Biochemist: This site mixes exposed leucines, a valine and aromatic rings with lysines and acidic residues, so a binder has to cover greasy surface while accommodating the charges beside it. The target is a TIGR02450 family Trp-rich protein from Burkholderiales.

Target sequence: MSATQMSFDAMSSKDKNLLSPKKLLLSKWTAVKPSHKRKHFLVSKVILPELPEAAIEFVELEAVFDQHSQIIPWRELKNTEVWLQGWV

Starting minibinder, 91 residues: NNLKRVDLSYLDEFVEKVKRETKNKDAYKNAKFLVKVLKISYESAPKEGEPEIFKEAFDFPIEDFDEETKKILKEALELGKELYKKAKAAQ

Structure prediction before any mutation:
Amino acid sequence: MSATQMSFDAMSSKDKNLLSPKKLLLSKWTAVKPSHKRKHFLVSKVILPELPEAAIEFVELEAVFDQHSQIIPWRELKNTEVWLQGWV
Amino acid sequence: NNLKRVDLSYLDEFVEKVKRETKNKDAYKNAKFLVKVLKISYESAPKEGEPEIFKEAFDFPIEDFDEETKKILKEALELGKELYKKAKAAQ
């Protein structure tokens, strides 16, 4: 039987304007389960779509420690099981 | 003639100085990265008023680095404070 139904409060990650893709540039993030050296991250680029009316889909997320970069769908930053806002 | 634009070349000069003077590759990489962050912060800031995003660049996490790298990053952060002062004075 499921022993613990911890309702982590669905933490509202809708902190004002943090979900606006244009405001993601330079936003700070912490991995909940870091690899040994990649704990703190920065959105270093908001990737603009070819067509100006198209929605922004992707950002470049860069590790502070070693500048390892990855392109991710910006909506992944909403997942508080993976990402915490800020450098904590 | 861009009387309100701050010349960013002194940041590049700092990175080149670090490249020449340190054998610590982490110090060079991170100085270069922090200068990149400072430049993006400046270019993204509103041209008038105090840019909150620019102030956030000063909260760069340095505690996990070795002592030489920390020293160099603290120097880069001081250059960021000077950039902020220059940008405010140019308004």

How do they meet?

Structural biologist: The binder's second helix lies against target Leu25, Leu26, Leu42, Glu62 and Gln67. Its third helix reaches target Leu26 and Lys28, and the following loop covers target His40, Val64, Phe65 and Trp87. All structures and outcomes here are computed, not measured. Each mutant is compared with the parent, the best design so far.

Biochemist: Should swapping binder proline 61 to phenylalanine count as a gain of binding?

Structural biologist: No, it is predicted to lose binding. Pro61 sits in the loop against target His40, Val64 and Trp87. With phenylalanine there is no reliable model of the complex, so a poor fit for the larger ring is only an inference.

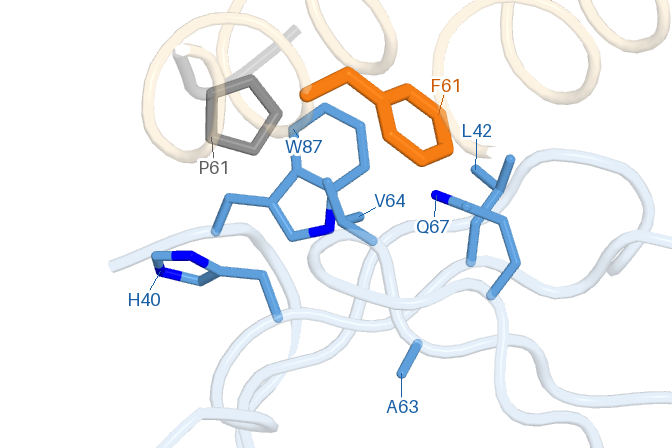
Proline 61 to phenylalanine overlaid on the parent's pose, with the old side chain gray, the new one orange and target residues, including His40, Val64 and Trp87, blue. In every panel, a dashed line is a polar contact in that particular model; only those that persist from model to model count as bonds in the text.

Biochemist: How does valine 37 to isoleucine change affinity?

Structural biologist: Predicted affinity is about the same, so the parent stays. Either side chain rests on target Leu42 from the second helix, and the extra carbon apparently adds little.

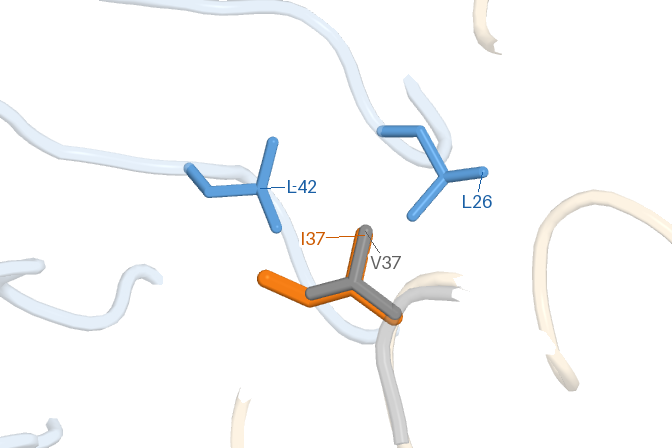
Valine 37 to isoleucine, near target Leu26 and Leu42.

Biochemist: Does proline 61 to tyrosine reduce affinity?

Structural biologist: Yes, computed affinity decreases, and the binder's placement becomes uncertain. Like phenylalanine, tyrosine gives up proline's backbone constraint, which may shape the loop against target Val64 and Trp87.

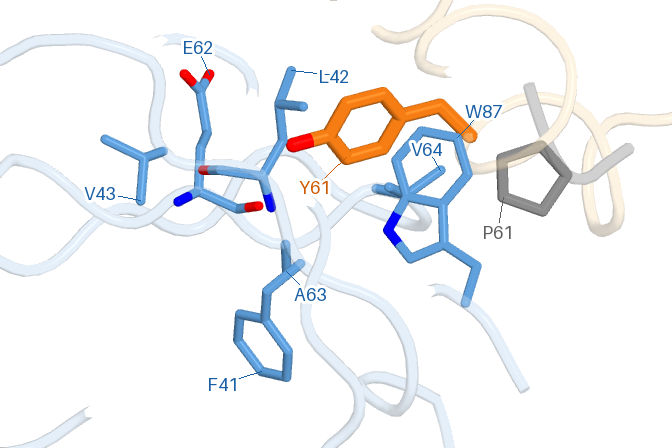
Proline 61 to tyrosine overlaid on the parent's pose, near target Leu42, Val64 and Trp87.

Biochemist: Is a mutant with asparagine 30 to histidine, phenylalanine 33 to isoleucine and glutamate 56 to leucine predicted to bind more strongly?

Structural biologist: No, it is predicted to bind far more weakly. In the parent, Asn30 hydrogen-bonds to target Gln67, Phe33 lies against target Leu42, Glu62 and Gln67, and Glu56 has a backbone hydrogen bond with target Lys28. The mutant cannot be placed reliably, and no single swap can be blamed.

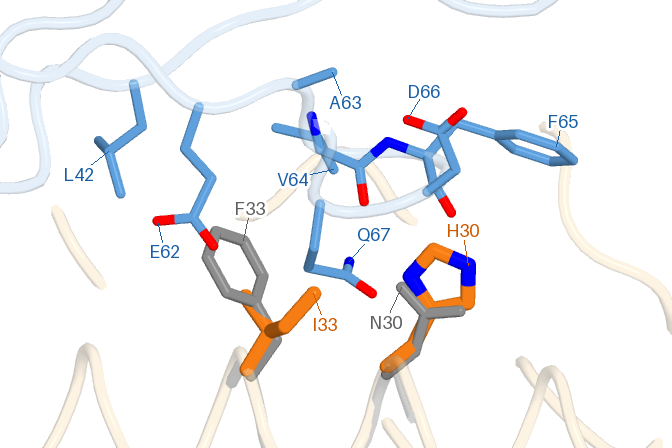
Phenylalanine 33 to isoleucine and asparagine 30 to histidine overlaid on the parent's pose, near target Leu42, Glu62 and Gln67.

Biochemist: Is valine 37 to glycine a gain-of-binding mutant?

Structural biologist: No, it loses predicted binding and has no trustworthy position on the target. Glycine removes the side chain that covers target Leu42 and tends to loosen helices; either effect could matter.

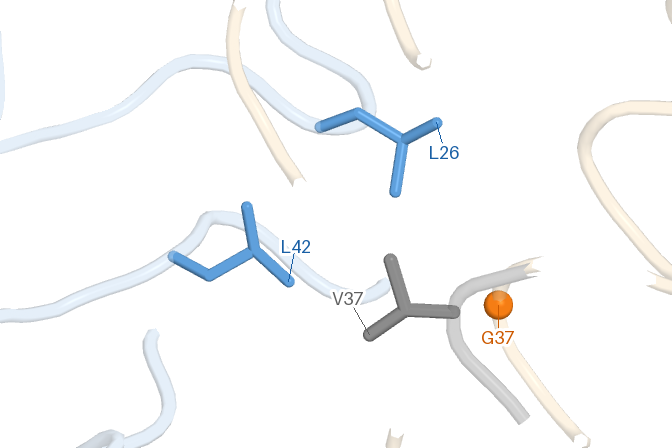
Valine 37 to glycine overlaid on the parent's pose, near target Leu26 and Leu42.

Biochemist: How do lysine 29 to valine, isoleucine 53 to methionine and aspartate 59 to glutamate together change affinity?

Structural biologist: They are expected to lower it. The parent's Lys29 only grazes target Asp66 and Gln67, Ile53 leans on target Leu26, and Asp59 forms a salt bridge with target Lys28. The mutant's arrangement is too uncertain to explain the loss.

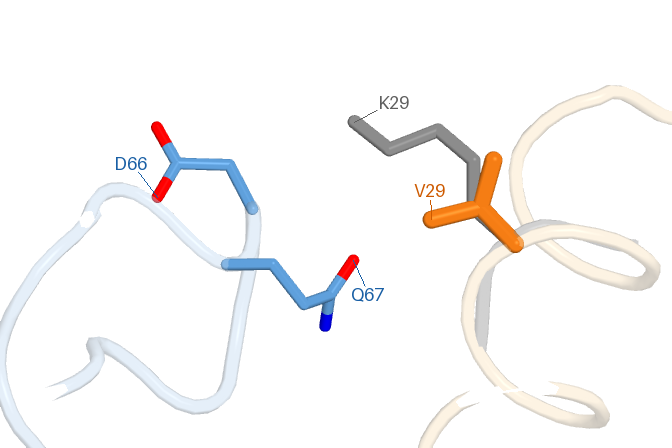
Lysine 29 to valine overlaid on the parent's pose, near target Asp66 and Gln67.

Biochemist: Does proline 61 to methionine reduce affinity?

Structural biologist: Yes, modelled affinity falls, again without a dependable complex. A flexible hydrophobic chain fails to replace proline, as do the aromatics, suggesting that its compact, rigid ring matters here.

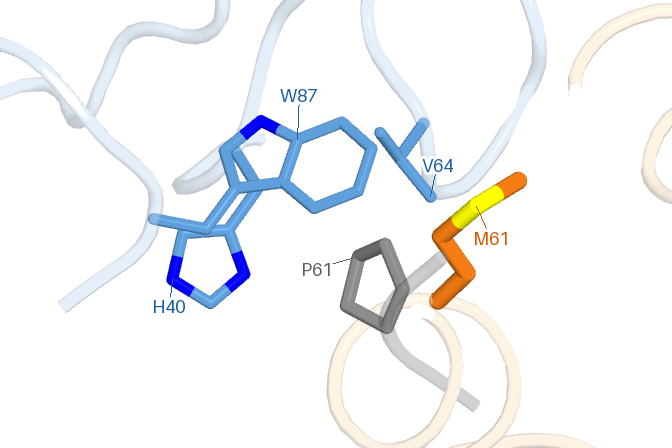
Proline 61 to methionine, near target His40, Val64 and Trp87.

Biochemist: Is the phenylalanine 33 to tyrosine mutant predicted to bind more strongly?

Structural biologist: Yes, far more strongly in the prediction, and it becomes the parent. Tyr33, on the second helix, gains a hydrogen bond to target Glu62, still lies against Glu62 and Gln67, and trades target Leu42 for Val64. A hydroxyl-bearing ring plausibly suits a carboxylate beside hydrophobic surface. The gain comes even though binder Asn30 loses its hydrogen bond to target Gln67, and binder Glu56 and Asp59 lose their backbone hydrogen bond and salt bridge, respectively, to target Lys28.

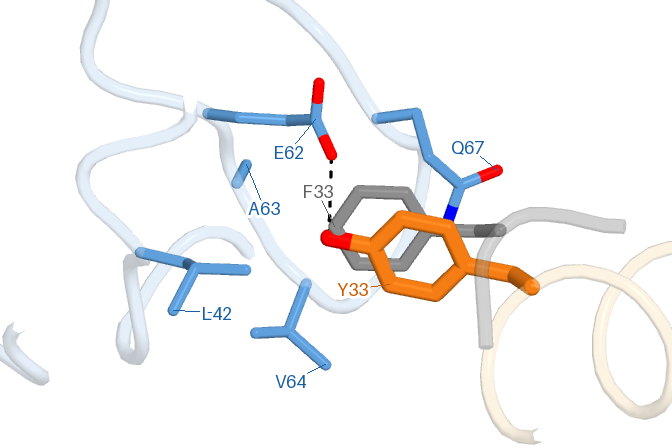
Phenylalanine 33 to tyrosine, near target Leu42, Glu62, Val64 and Gln67.

Biochemist: Should isoleucine 40 to leucine be considered a gain of binding?

Structural biologist: Yes, it gains predicted binding and is carried forward. Both isomers touch target Leu26 from the second helix, so the contacts don't explain the difference. Leucine's greater preference for helices may contribute.

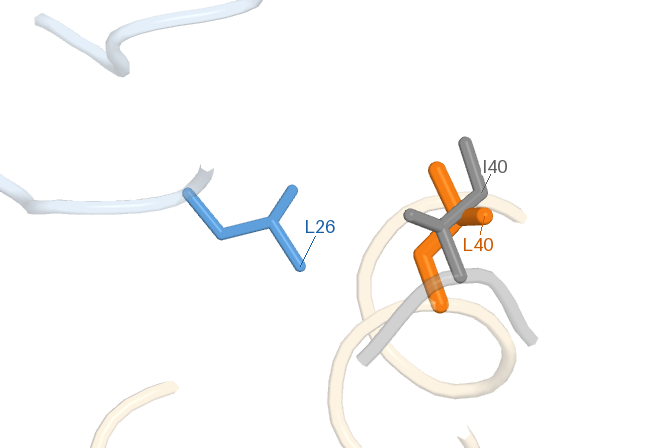
Isoleucine 40 to leucine, near target Leu26.

Biochemist: What do proline 61 to asparagine, aspartate 64 to leucine and phenylalanine 65 to tryptophan together do to affinity?

Structural biologist: They sharply lower predicted affinity, leaving no credible binding geometry. Besides Pro61's contacts, the parent's loop sets Asp64 against target Lys37 and Phe65, and its own Phe65 against the target's Phe65. Losing proline may contribute, but the effects cannot be separated.

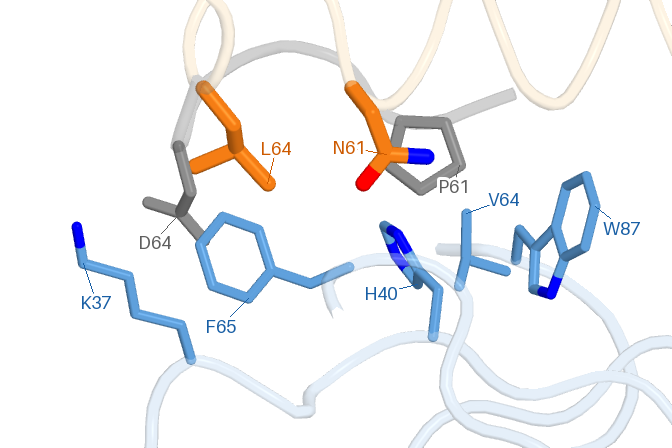
Proline 61 to asparagine and aspartate 64 to leucine, near target Lys37, His40, Phe65 and Trp87.

Biochemist: Does glutamate 56 to serine reduce affinity?

Structural biologist: No, computed affinity holds steady, and the parent is kept. In this parent, Glu56 on the third helix lies against target Lys28 and forms a salt bridge with it. Ser56 makes a backbone hydrogen bond there instead, while binder Tyr33 loses contact with target Val64. That salt bridge seems dispensable.

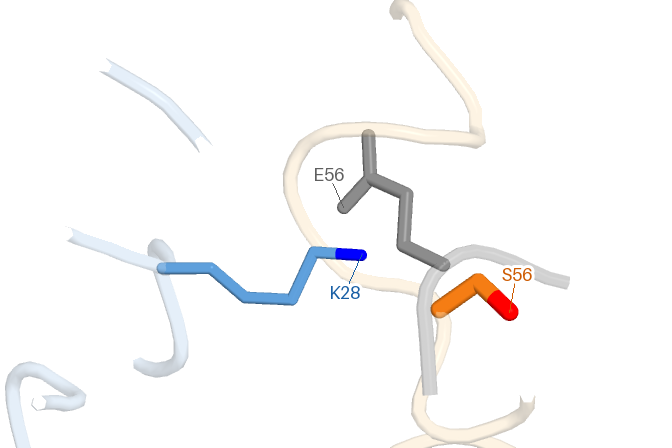
Glutamate 56 to serine, near target Lys28.

Biochemist: Is tyrosine 33 to glutamine predicted to strengthen binding?

Structural biologist: No, predicted binding is far weaker. Gln33 hydrogen-bonds to target Glu62 and Gln67 and touches Val64, but no longer packs against Glu62. Binder Asn30, Lys36 and Phe65 even gain contacts with target Gln67, Glu62 and Val64, respectively. Apparently these cannot compensate for the aromatic ring.

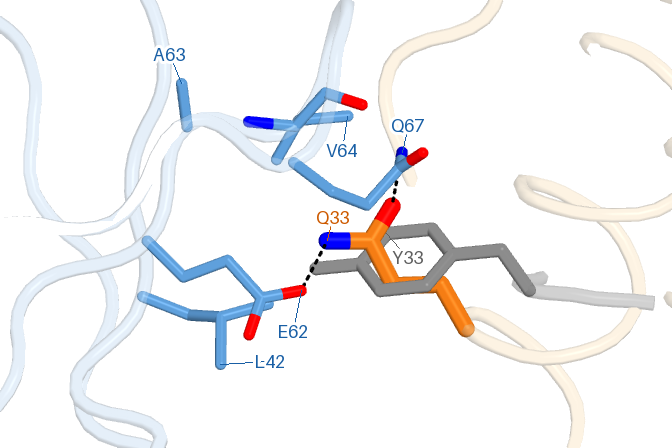
Tyrosine 33 to glutamine, near target Glu62, Val64 and Gln67.

Biochemist: Does combining serine 41 to phenylalanine, serine 44 to lysine and glutamate 56 to serine give a gain of binding?

Structural biologist: Yes, a gain is predicted, and this becomes the parent. On the second helix, Ser41 merely brushes target Leu26 and Lys28, whereas Phe41 presses against both. Ser44 hardly reaches target Leu26, whereas Lys44 lies on it and hydrogen-bonds to the backbone of target Leu25. Ser56 again exchanges the salt bridge for a backbone hydrogen bond. That swap is neutral alone, so better coverage around Leu26 is the likelier cause, though neither of the other swaps is isolated here.

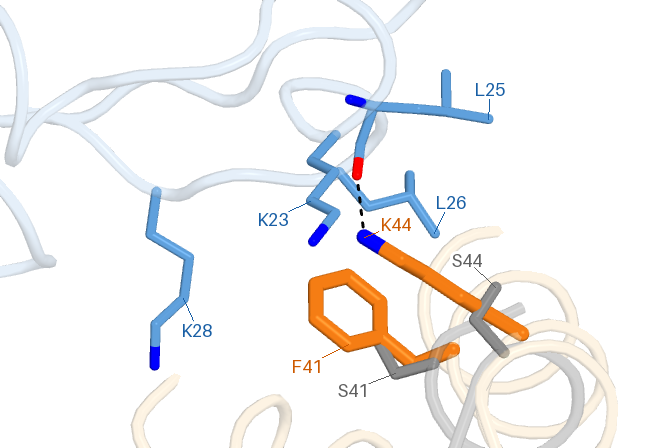
Serine 41 to phenylalanine and serine 44 to lysine, near target Leu25, Leu26 and Lys28.

Biochemist: How does affinity change with lysine 29 to serine, tyrosine 33 to asparagine and aspartate 64 to phenylalanine?

Structural biologist: It is expected to drop steeply. Binder Ser29 has no persistent contact, and Asn33 touches only target Gln67, giving up Glu62 and Val64. Binder Phe64 meets target Lys39 and His40, where the aspartate meets target Phe65. Losing tyrosine is a plausible cause, but the other swaps may share responsibility.

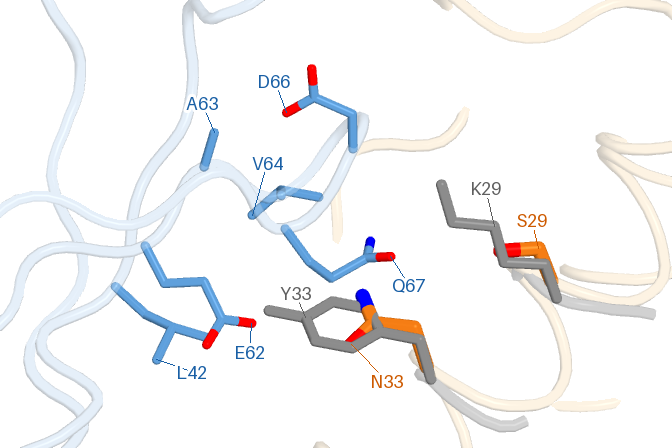
Tyrosine 33 to asparagine and lysine 29 to serine, near target Glu62, Val64, Asp66 and Gln67.

Biochemist: Does phenylalanine 41 to valine reduce affinity?

Structural biologist: Yes, modelled affinity decreases greatly. Phe41 spans target Leu26 and Lys28, while valine keeps no stable contact, probably because it is too short. This single swap supports a role for the ring.

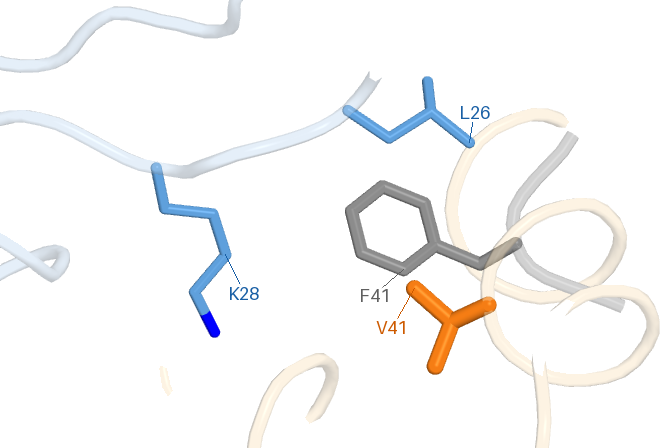
Phenylalanine 41 to valine, near target Leu26 and Lys28.

Biochemist: Is the phenylalanine 41 to methionine mutant predicted to bind more strongly?

Structural biologist: No, it is predicted to bind more weakly, so the parent stays. Methionine reaches target Leu26 but misses Lys28. That partial coverage may explain why it costs less than valine.

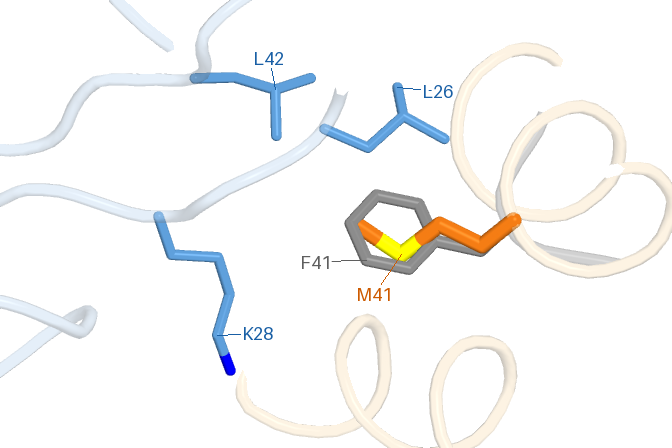
Phenylalanine 41 to methionine, near target Leu26, Lys28 and Leu42.

Biochemist: Which design is best overall?

Structural biologist: The one carrying Tyr33, Leu40, Phe41, Lys44 and Ser56. Its interface is confidently modelled, and it is predicted to bind far better than the start.

Its sequence: NNLKRVDLSYLDEFVEKVKRETKNKDAYKNAKYLVKVLKLFYEKAPKEGEPEIFKSAFDFPIEDFDEETKKILKEALELGKELYKKAKAAQ

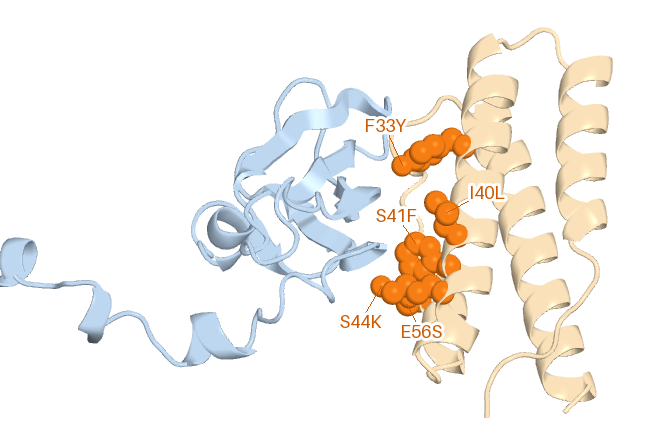
The whole final complex, with the target pale blue, the binder pale orange and side chains that differ from the start as orange spheres.

Biochemist: What does this target want from a binder?

Structural biologist: The predictions favor aromatic rings on the binder's second helix: tyrosine at 33, to lie against target Glu62 and hydrogen-bond to it, and phenylalanine at 41, to span target Leu26 and Lys28. Between them, they favor valine or isoleucine at 37 over target Leu42, and leucine at 40 against target Leu26. In the loop, they favor proline at 61, which covers target Val64 and Trp87 alongside binder Phe60.

Binder Lys44 reaches the target's backbone, and binder Asp59 pairs with target Lys28 in the final design, though neither is tested alone. Position 56 accepts glutamate or serine. The predictions argue against glycine at 37, bulky replacements for Pro61, and giving up the ring at 33 or 41, even when the replacement offers extra hydrogen bonds.